# Minibinder variants against ribosomal RNA small subunit methyltransferase G

The target was ribosomal RNA small subunit methyltransferase G from Acidiphilium cryptum.

Target sequence: MSGGGGASAGDVSRETRERIEALVSRETLSRLEAFAALILRWTARINLVSRKDAAPAEIWNRHILDSLQMLPLVPQGAFRAADLGSGGGLPGLVLAIARPEIGFTLIESDRRKAAFLQTAIAELKLNATVLPVRIEQARLEPSPLVTARALAALPVLFGYAAPLLAPGGVCLFLKGRGADAELTAAAEGWQMRAERFPSQTDAGAAILRISELRRAA

Starting binder sequence: MLRELLRRLRRGNARVTLRGASEREKREIERNYAPDVEEAVEYAEENLEPLEGYMLIVSRRGRRREVKIRRSPDGSSLEVEISLR

This is the structural model for those sequences.
């Protein structure tokens, strides 16, 4: 039996599908299904997700819904955003699909992952561009929103994000277990207003919303 | 003082308790940080499932304020812990 089948939201539990449908329109869901299928096709060659996650249910539960849970925390309106170390487009392309009025710049230095992102943007006609450089080398207009998932420890992420933020801008980061301790430790080197929200997809994981981010003097 | 802060917090459906603050700290919180605490409690009342937690940190000028909130196992109350550093 080939593993090249579709990536329908119907491949997950009813409870999970109801969560997705509460967050996005039917049109957005259709575009997310196309995106999930792209991930499945490409990850066999370039490891966009782990081997254990390279199946429809895992892509939806561990990656797409994991990204979508950020939507209630995303600022309203149309603006530019930057996604750090975008990888397979998580969370950046998921958010771009769900909020087409936001223009995402996806910063990803791995050539093969950048090619995947460019393909997804073209096929799904997304309001996004790929900047195929290291984050330290990125040059872009200040962003009201900076996103990342599990790229690095918080002090390093703050170092990447702070130069990219517009005045009044916010960071939204997906972090694993231990986020509270990381925030407490990072507060020694950084001024900020930071909130930690519970993850709806992984008990103990967290969503961080950070504003007023500045290095401590 | 603390009673005034608790009165302002009691508009929600869940019982709120404060832990871990000295009397001096409680007065500083009430004077300078009550809006942050109120916002955190409002979020928690509307959004936390049993056992879920939320945390707010404000770090400025070498000082750190932490508000940690957890909904009780039976869902009937919020436990709010405030720390000043």

Every structure and every effect on binding described here came from computation, not experiment.

## Trial 1: S59I

S59I changed a serine in binder strand 2 that hydrogen-bonded to the backbone of target A187 and W190 and paired, main chain to main chain, with M192. The variant was predicted to probably bind less tightly than the starting design, which remained the current lead.

Isoleucine kept the pairing and rested against target A187 and M192, while binder L48 and E52 lost touch with target P198, and binder M55 with target D180. In this background, the new nonpolar contact may not have repaid those losses and the missing hydroxyl.

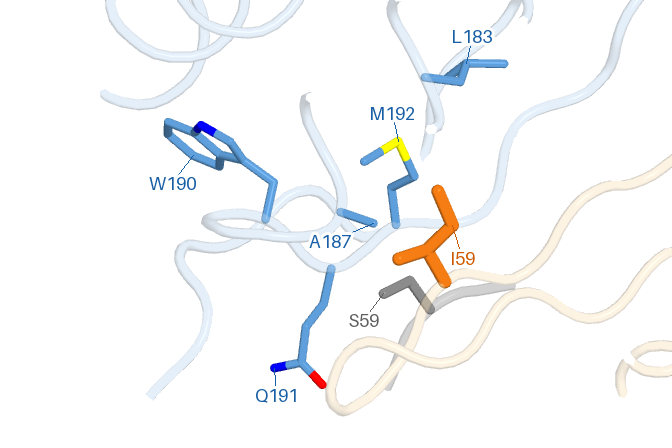
S59I beside target A187, W190 and M192, with the old side chain in gray, the new one in orange and target residues in blue. Only one of the repeated predictions is pictured each time, with dashes for its possible hydrogen bonds; some don't hold up in repeat predictions, and the text doesn't count them.

## Trial 2: Y54W

Y54W replaced a strand 2 tyrosine that hydrogen-bonded to target E195 and lay against both E195 and F197. The computed effect on binding was a large decrease, and the change was dropped.

The variant could not be placed reliably on the target. Tryptophan is bulkier and lacks the hydroxyl, so it plausibly fitted this spot poorly.

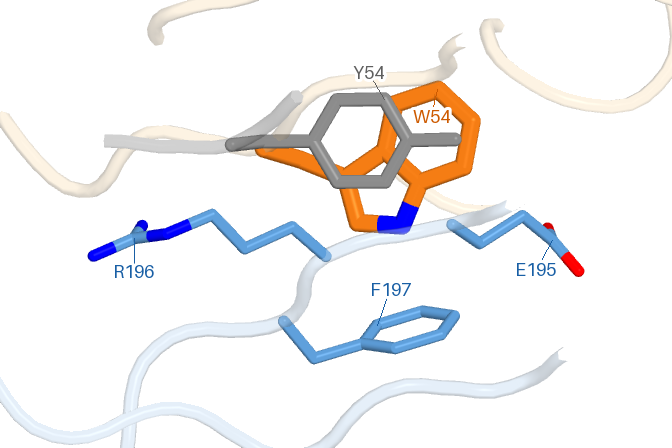
Y54W with target E195, R196 and F197.

## Trial 3: G12R, R61N and R64I

G12R changed a helix 1 residue with no lasting target contact. R61N replaced a loop arginine with a backbone hydrogen bond to target Q191, and R64I a strand 3 arginine that bonded to the backbone of target T184 and touched A187. Together they were expected to improve binding, and the variant became the current lead.

Binder I64 sat against target A187 and E188, binder N61 only grazed target Q191, and R12 stayed out of the interface. Binder R85 gained a hydrogen bond to the target's T184 backbone. A compact nonpolar side chain may have suited the target helix while R85 took over the polar role, but no change was tested alone.

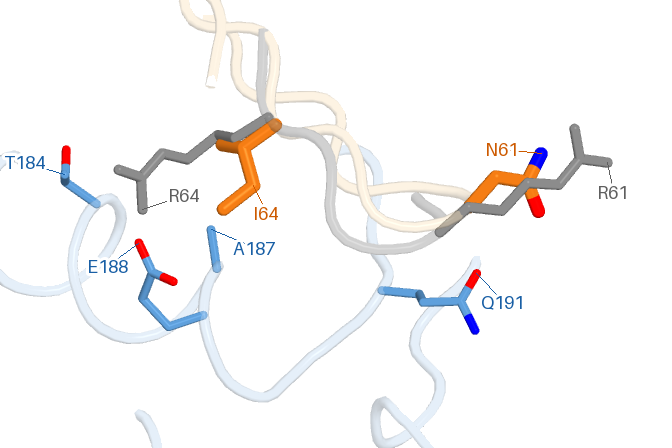
R64I and R61N with target T184, A187, E188 and Q191.

## Trial 4: R24E, G53P and S59I

R24E altered a helix 2 residue outside the interface. In strand 2, G53P replaced a glycine with a backbone hydrogen bond to target R196, and S59I the serine bonded to target A187 and W190. Against the current lead, the result was predicted to be a far poorer binder and was set aside.

Binder P53 only brushed target R196 and P198, while I59 again met target A187 and M192. Proline restricts the backbone and has no amide hydrogen, so it may have distorted the start of the strand, although its effect was not isolated.

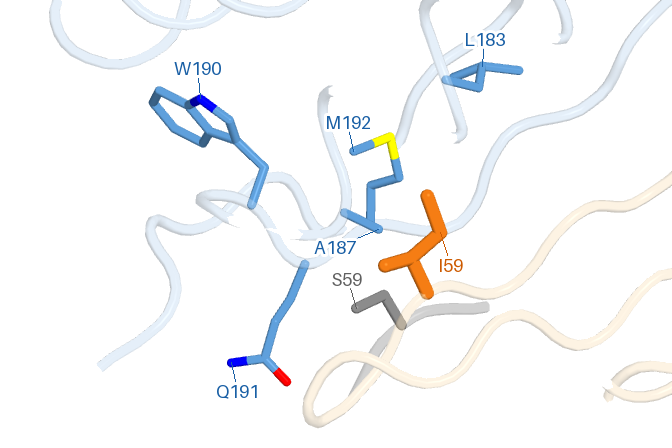
S59I with target L183, A187, W190 and M192.

## Trial 5: E39D, M55A and S59I

E39D shortened a helix 2 glutamate that formed a salt bridge with target R193 and lay near the like-charged E195. M55A trimmed a strand 2 methionine that touched target D180 and paired with the R196 backbone, and S59I removed the hydroxyl bonded to target A187 and W190. With these changes, modelled binding appeared essentially unaffected, and the current lead stayed.

Binder D39 kept the salt bridge, A55 kept the pairing, and I59 lay against target A187 and M192. Binder A55 and I57 gained contact with target R196, but L48 and E52 no longer reached target P198. Gains and losses may have cancelled.

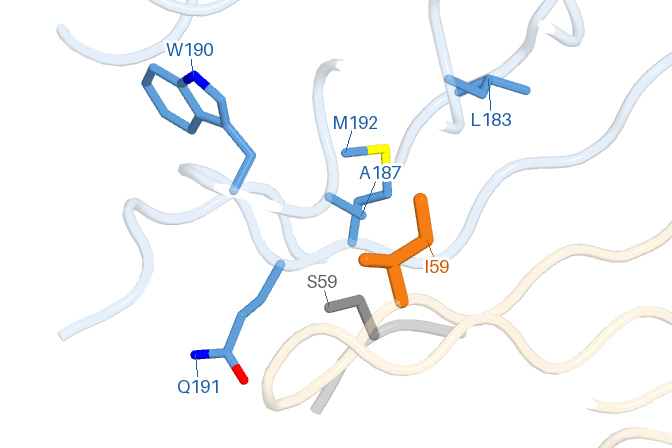
S59I among target A187, W190, Q191 and M192.

## Trial 6: R85A

R85A removed the terminal arginine side chain in strand 4, which bonded to the backbone of target T184 and formed a salt bridge with E188. The predicted verdict was a roughly equivalent binder, and the change was not kept.

Alanine made no lasting target contact. The arginine's bonds apparently added little, as often happens when a flexible charged group can interact with water instead.

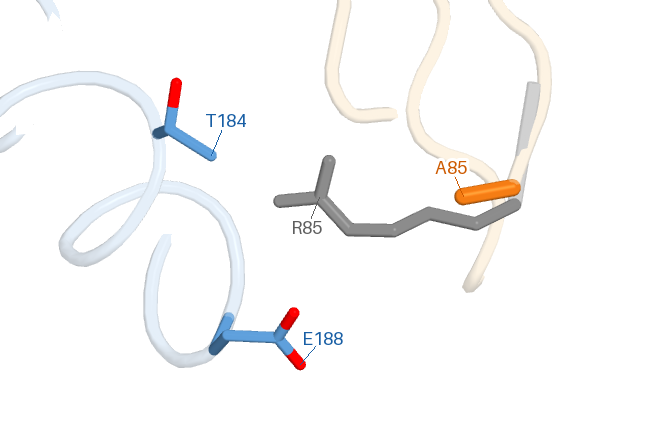
R85A with target T184 and E188.

## Trial 7: Y54R, M55H and L56S

Y54R, M55H and L56S rewrote the middle of strand 2. The tyrosine had contacted target E195 and F197, the methionine target D180 and R196, and the leucine target R193. The variant was predicted to bind far less tightly than the current lead and was dropped.

No dependable bound arrangement emerged. Losing the aromatic ring and the leucine together probably stripped away nonpolar surface that supported the strand pairing, though the effects could not be separated.

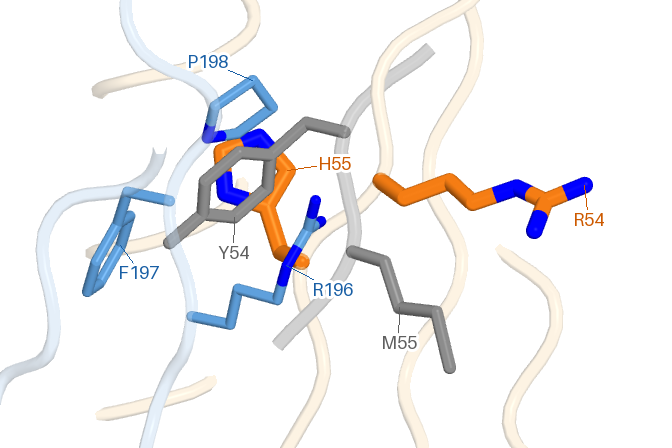
M55H and Y54R with target R196, F197 and P198, the old binder superimposed on the new pose.

## Trial 8: E52W, L56F and S59L

E52W, L56F and S59L each enlarged a strand 2 side chain. The glutamate had touched target P198, the leucine target R193, and the serine target A187, W190 and M192. Computed binding showed a large decrease, so the current lead was retained.

The binder's position was too uncertain for contacts to be read. The added bulk may have held its strand too far from the target's for the backbones to pair.

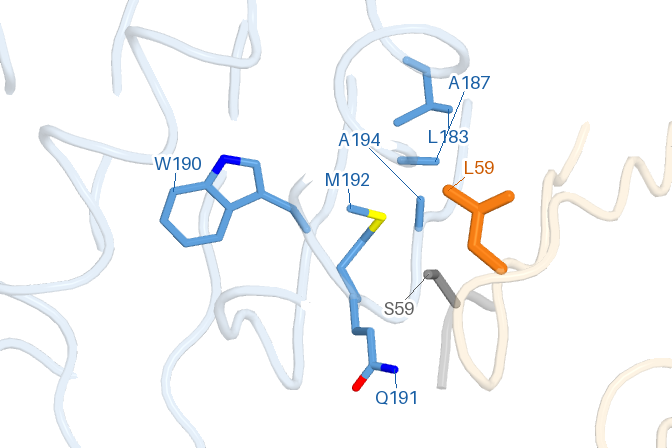
S59L with target L183, A187, M192 and A194.

## Trial 9: E25D, M55A and S59I

E25D shortened a helix 2 residue with no lasting target contact. M55A removed the side chain that touched target D180, and S59I the hydroxyl bonded to target A187 and W190. The set was expected to improve binding slightly, and it became the current lead.

Both strand positions kept their backbone pairing, with A55 against target R196 and I59 against target A187 and M192. Binder E52 gained a hydrogen bond to target Q200, and binder I64 and R85 made new contacts with target T184. Some contacts went, including that of binder I57 with target L183. Since S59I alone had probably hurt, its value seemed to depend on its surroundings, perhaps including A55 or I64.

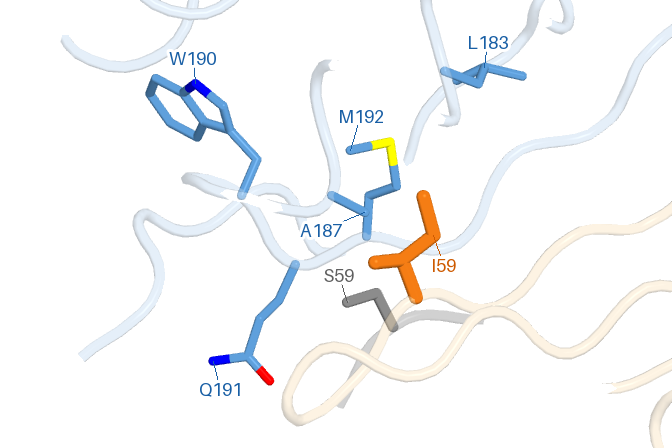
S59I near target L183, A187, Q191 and M192.

## Trial 10: I57M, I64Y and R85Y

I57M changed a strand 2 residue paired with the backbone of target A194. I64Y replaced the isoleucine lying on target T184 and A187, and R85Y the arginine hydrogen-bonded to T184. Against the current lead, they were predicted to make a poorer binder and were not kept.

Binder M57 reached target L183, Y64 bonded to the target's T184 backbone, and Y85 made no stable contact. These contacts did not explain the decline. One possibility was that losing the β-branched isoleucines, which favor strands, loosened the binder's sheet.

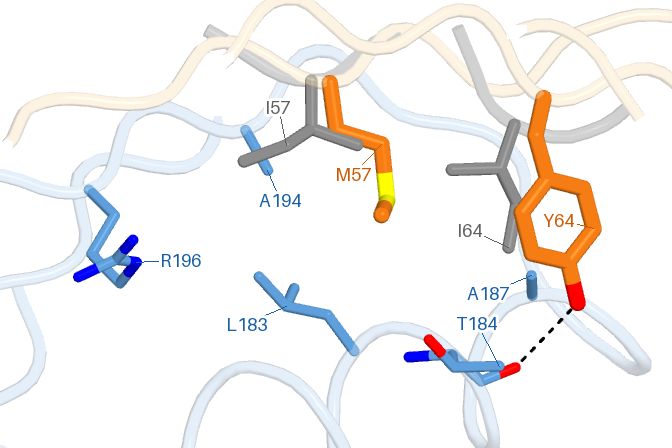
I57M and I64Y with target L183, T184, A187 and A194.

## Trial 11: A55P, L56K and I59V

A55P, L56K and I59V all fell in strand 2. The alanine had paired with target R196, the leucine had lain along target R193, and the isoleucine had contacted target A187 and M192. In their presence, modelled binding appeared greatly diminished, and the current lead stayed.

The prediction did not settle on a trustworthy complex. Proline cannot donate a backbone hydrogen bond, and lysine would bring a positive charge beside target R193. Either seemed a likelier cause than the conservative valine.

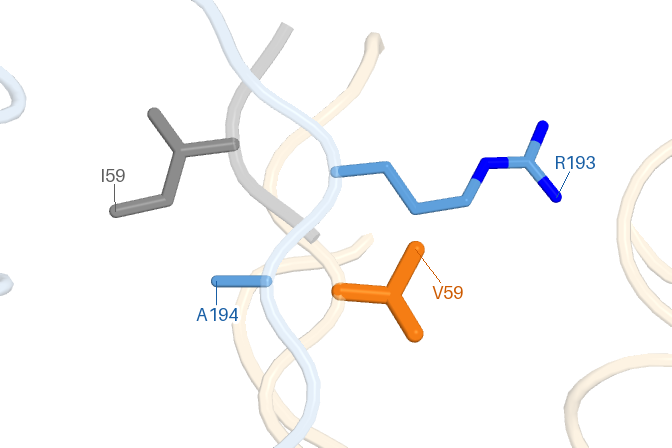
I59V with target R193 and A194, the old binder superimposed on the new pose.

## Trial 12: E39D

E39D, now alone, shortened the helix 2 glutamate that bridged to target R193 and lay near E195. The predicted verdict was an impaired binder, and glutamate was kept.

Aspartate still formed the salt bridge and no longer sat close to target E195, while binder E52 lost its bond to target Q200. The contacts gave no clear explanation, though the shorter reach may have strained the bridge. Such a cost would fit trial 5 having fared less well than trial 9.

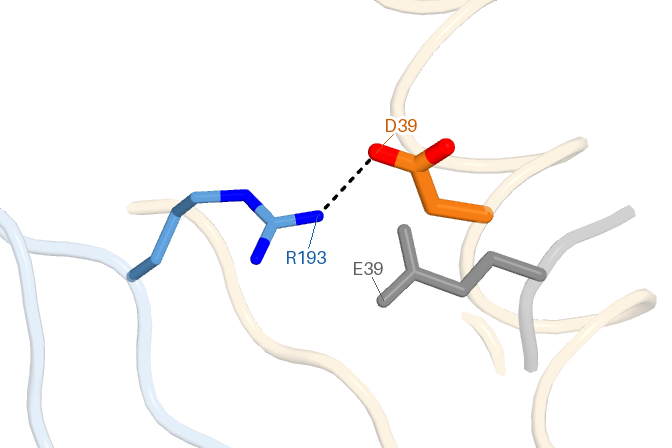
E39D with target R193.

## Trial 13: E4R, I59V and K68R

E4R reversed a charge in helix 1, outside the interface. I59V trimmed the side chain on target A187 and M192, and K68R replaced a strand 3 lysine that only skimmed target R196. The variant was predicted to bind about as tightly as the current lead and was not adopted.

Binder V59 kept the isoleucine's contacts and added target Q191, and binder R68 formed a salt bridge with target D180, for no net benefit. Valine thus seemed tolerable, pointing to A55P or L56K as the trouble in trial 11.

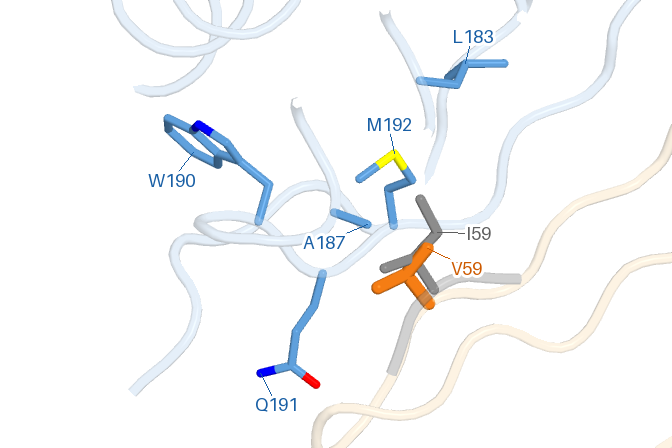
I59V with target A187, Q191 and M192.

## Trial 14: Y43I, E52L and R60H

Y43I replaced a helix 2 tyrosine resting on target F197. In strand 2, E52L replaced a glutamate contacting target P198 and Q200, and R60H an arginine salt-bridged to target E212. The computed effect on binding was a decrease, and the changes were dropped.

Binder I43 hardly reached target E195 and F197, and L52 made only glancing contact with target P198. Binder H60 traded the salt bridge for a hydrogen bond to target Q191. The lost aromatic contact and the lost charge pair could each have contributed.

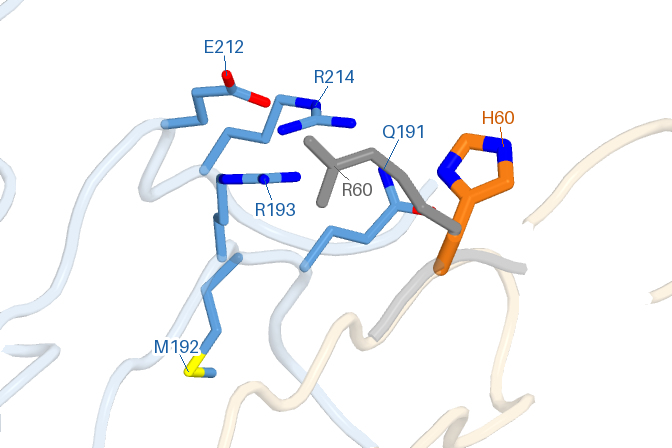
R60H with target Q191, R193, E212 and R214.

## Trial 15: I64N

I64N put a polar side chain in place of the strand 3 isoleucine on target T184 and A187. It was expected to leave binding about as it was, and the current lead stayed.

Asparagine made no lasting target contact, while binder R60 gained contacts with target M192 and the E212 backbone. Either these compensated, or I64 mattered less than trial 3 had suggested.

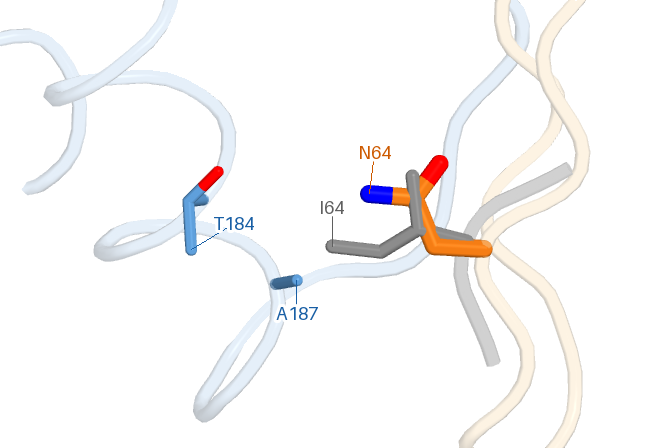
I64N with target T184 and A187.

## Trial 16: R65L

R65L replaced a strand 3 arginine that had no stable contact with the target. Against the current lead, it was predicted to give a slightly better binder and was carried forward.

Leucine did not engage the target either, and binder E52 lost its bond to target Q200. The contacts did not explain the gain, which may have come indirectly through the binder's own fold.

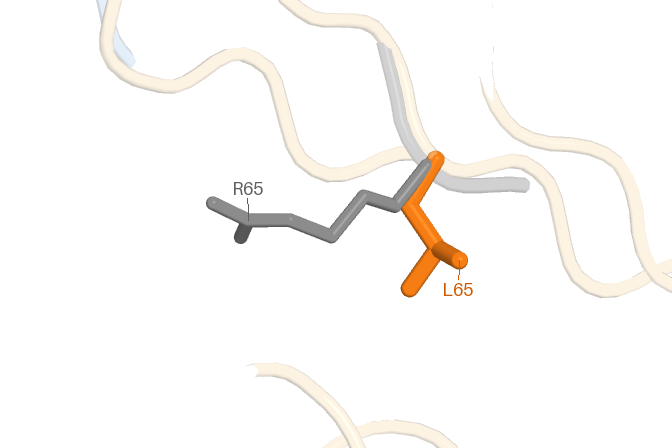
R65L, with no target residue near enough to be drawn.

## The combined changes: G12R, E25D, M55A, S59I, R61N, R64I and R65L

The best design overall came from trial 16 and also carried the changes of trials 3 and 9. It was predicted to bind far better than the start, with a confidently modelled interface.

Final binder sequence: MLRELLRRLRRRNARVTLRGASERDKREIERNYAPDVEEAVEYAEENLEPLEGYALIVIRNGRILEVKIRRSPDGSSLEVEISLR

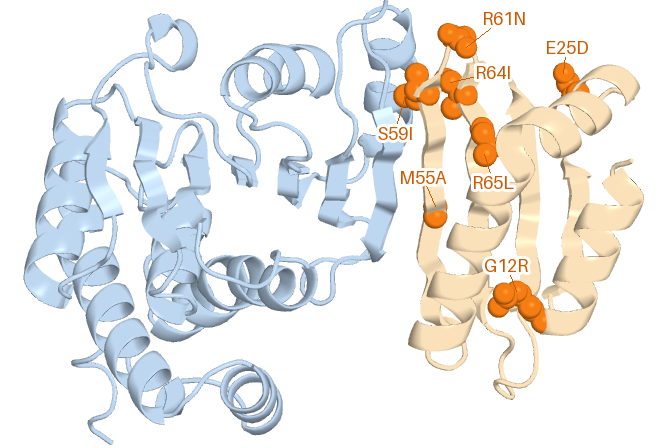
The whole final complex, with the target in pale blue, the binder in pale orange and side chains that differ from the start as orange spheres.

## What the predictions favored

The predictions favored a binder strand laid along the target's, with the backbones of binder positions 55, 57 and 59 paired to target R196, A194 and M192. Alanine at 55 and isoleucine at 57 suited this arrangement. Position 59 accepted isoleucine or valine alongside A55, although serine was probably better than isoleucine in the starting background.

Around that pairing, the favored designs kept tyrosines at binder positions 43 and 54 against target F197, with the latter also bonded to target E195. They met target R193 with leucine at 56 and acidic side chains at 36 and 39, where glutamate did better than aspartate. Binder positions 64 and 85, facing the target helix, were more forgiving, as each could lose its contacts at little predicted cost.

The predictions disfavored tryptophan at binder position 54, and combinations that put proline at 53 or 55, a polar or charged residue at 56, or several larger side chains along strand 2. Every large predicted loss involved that strand.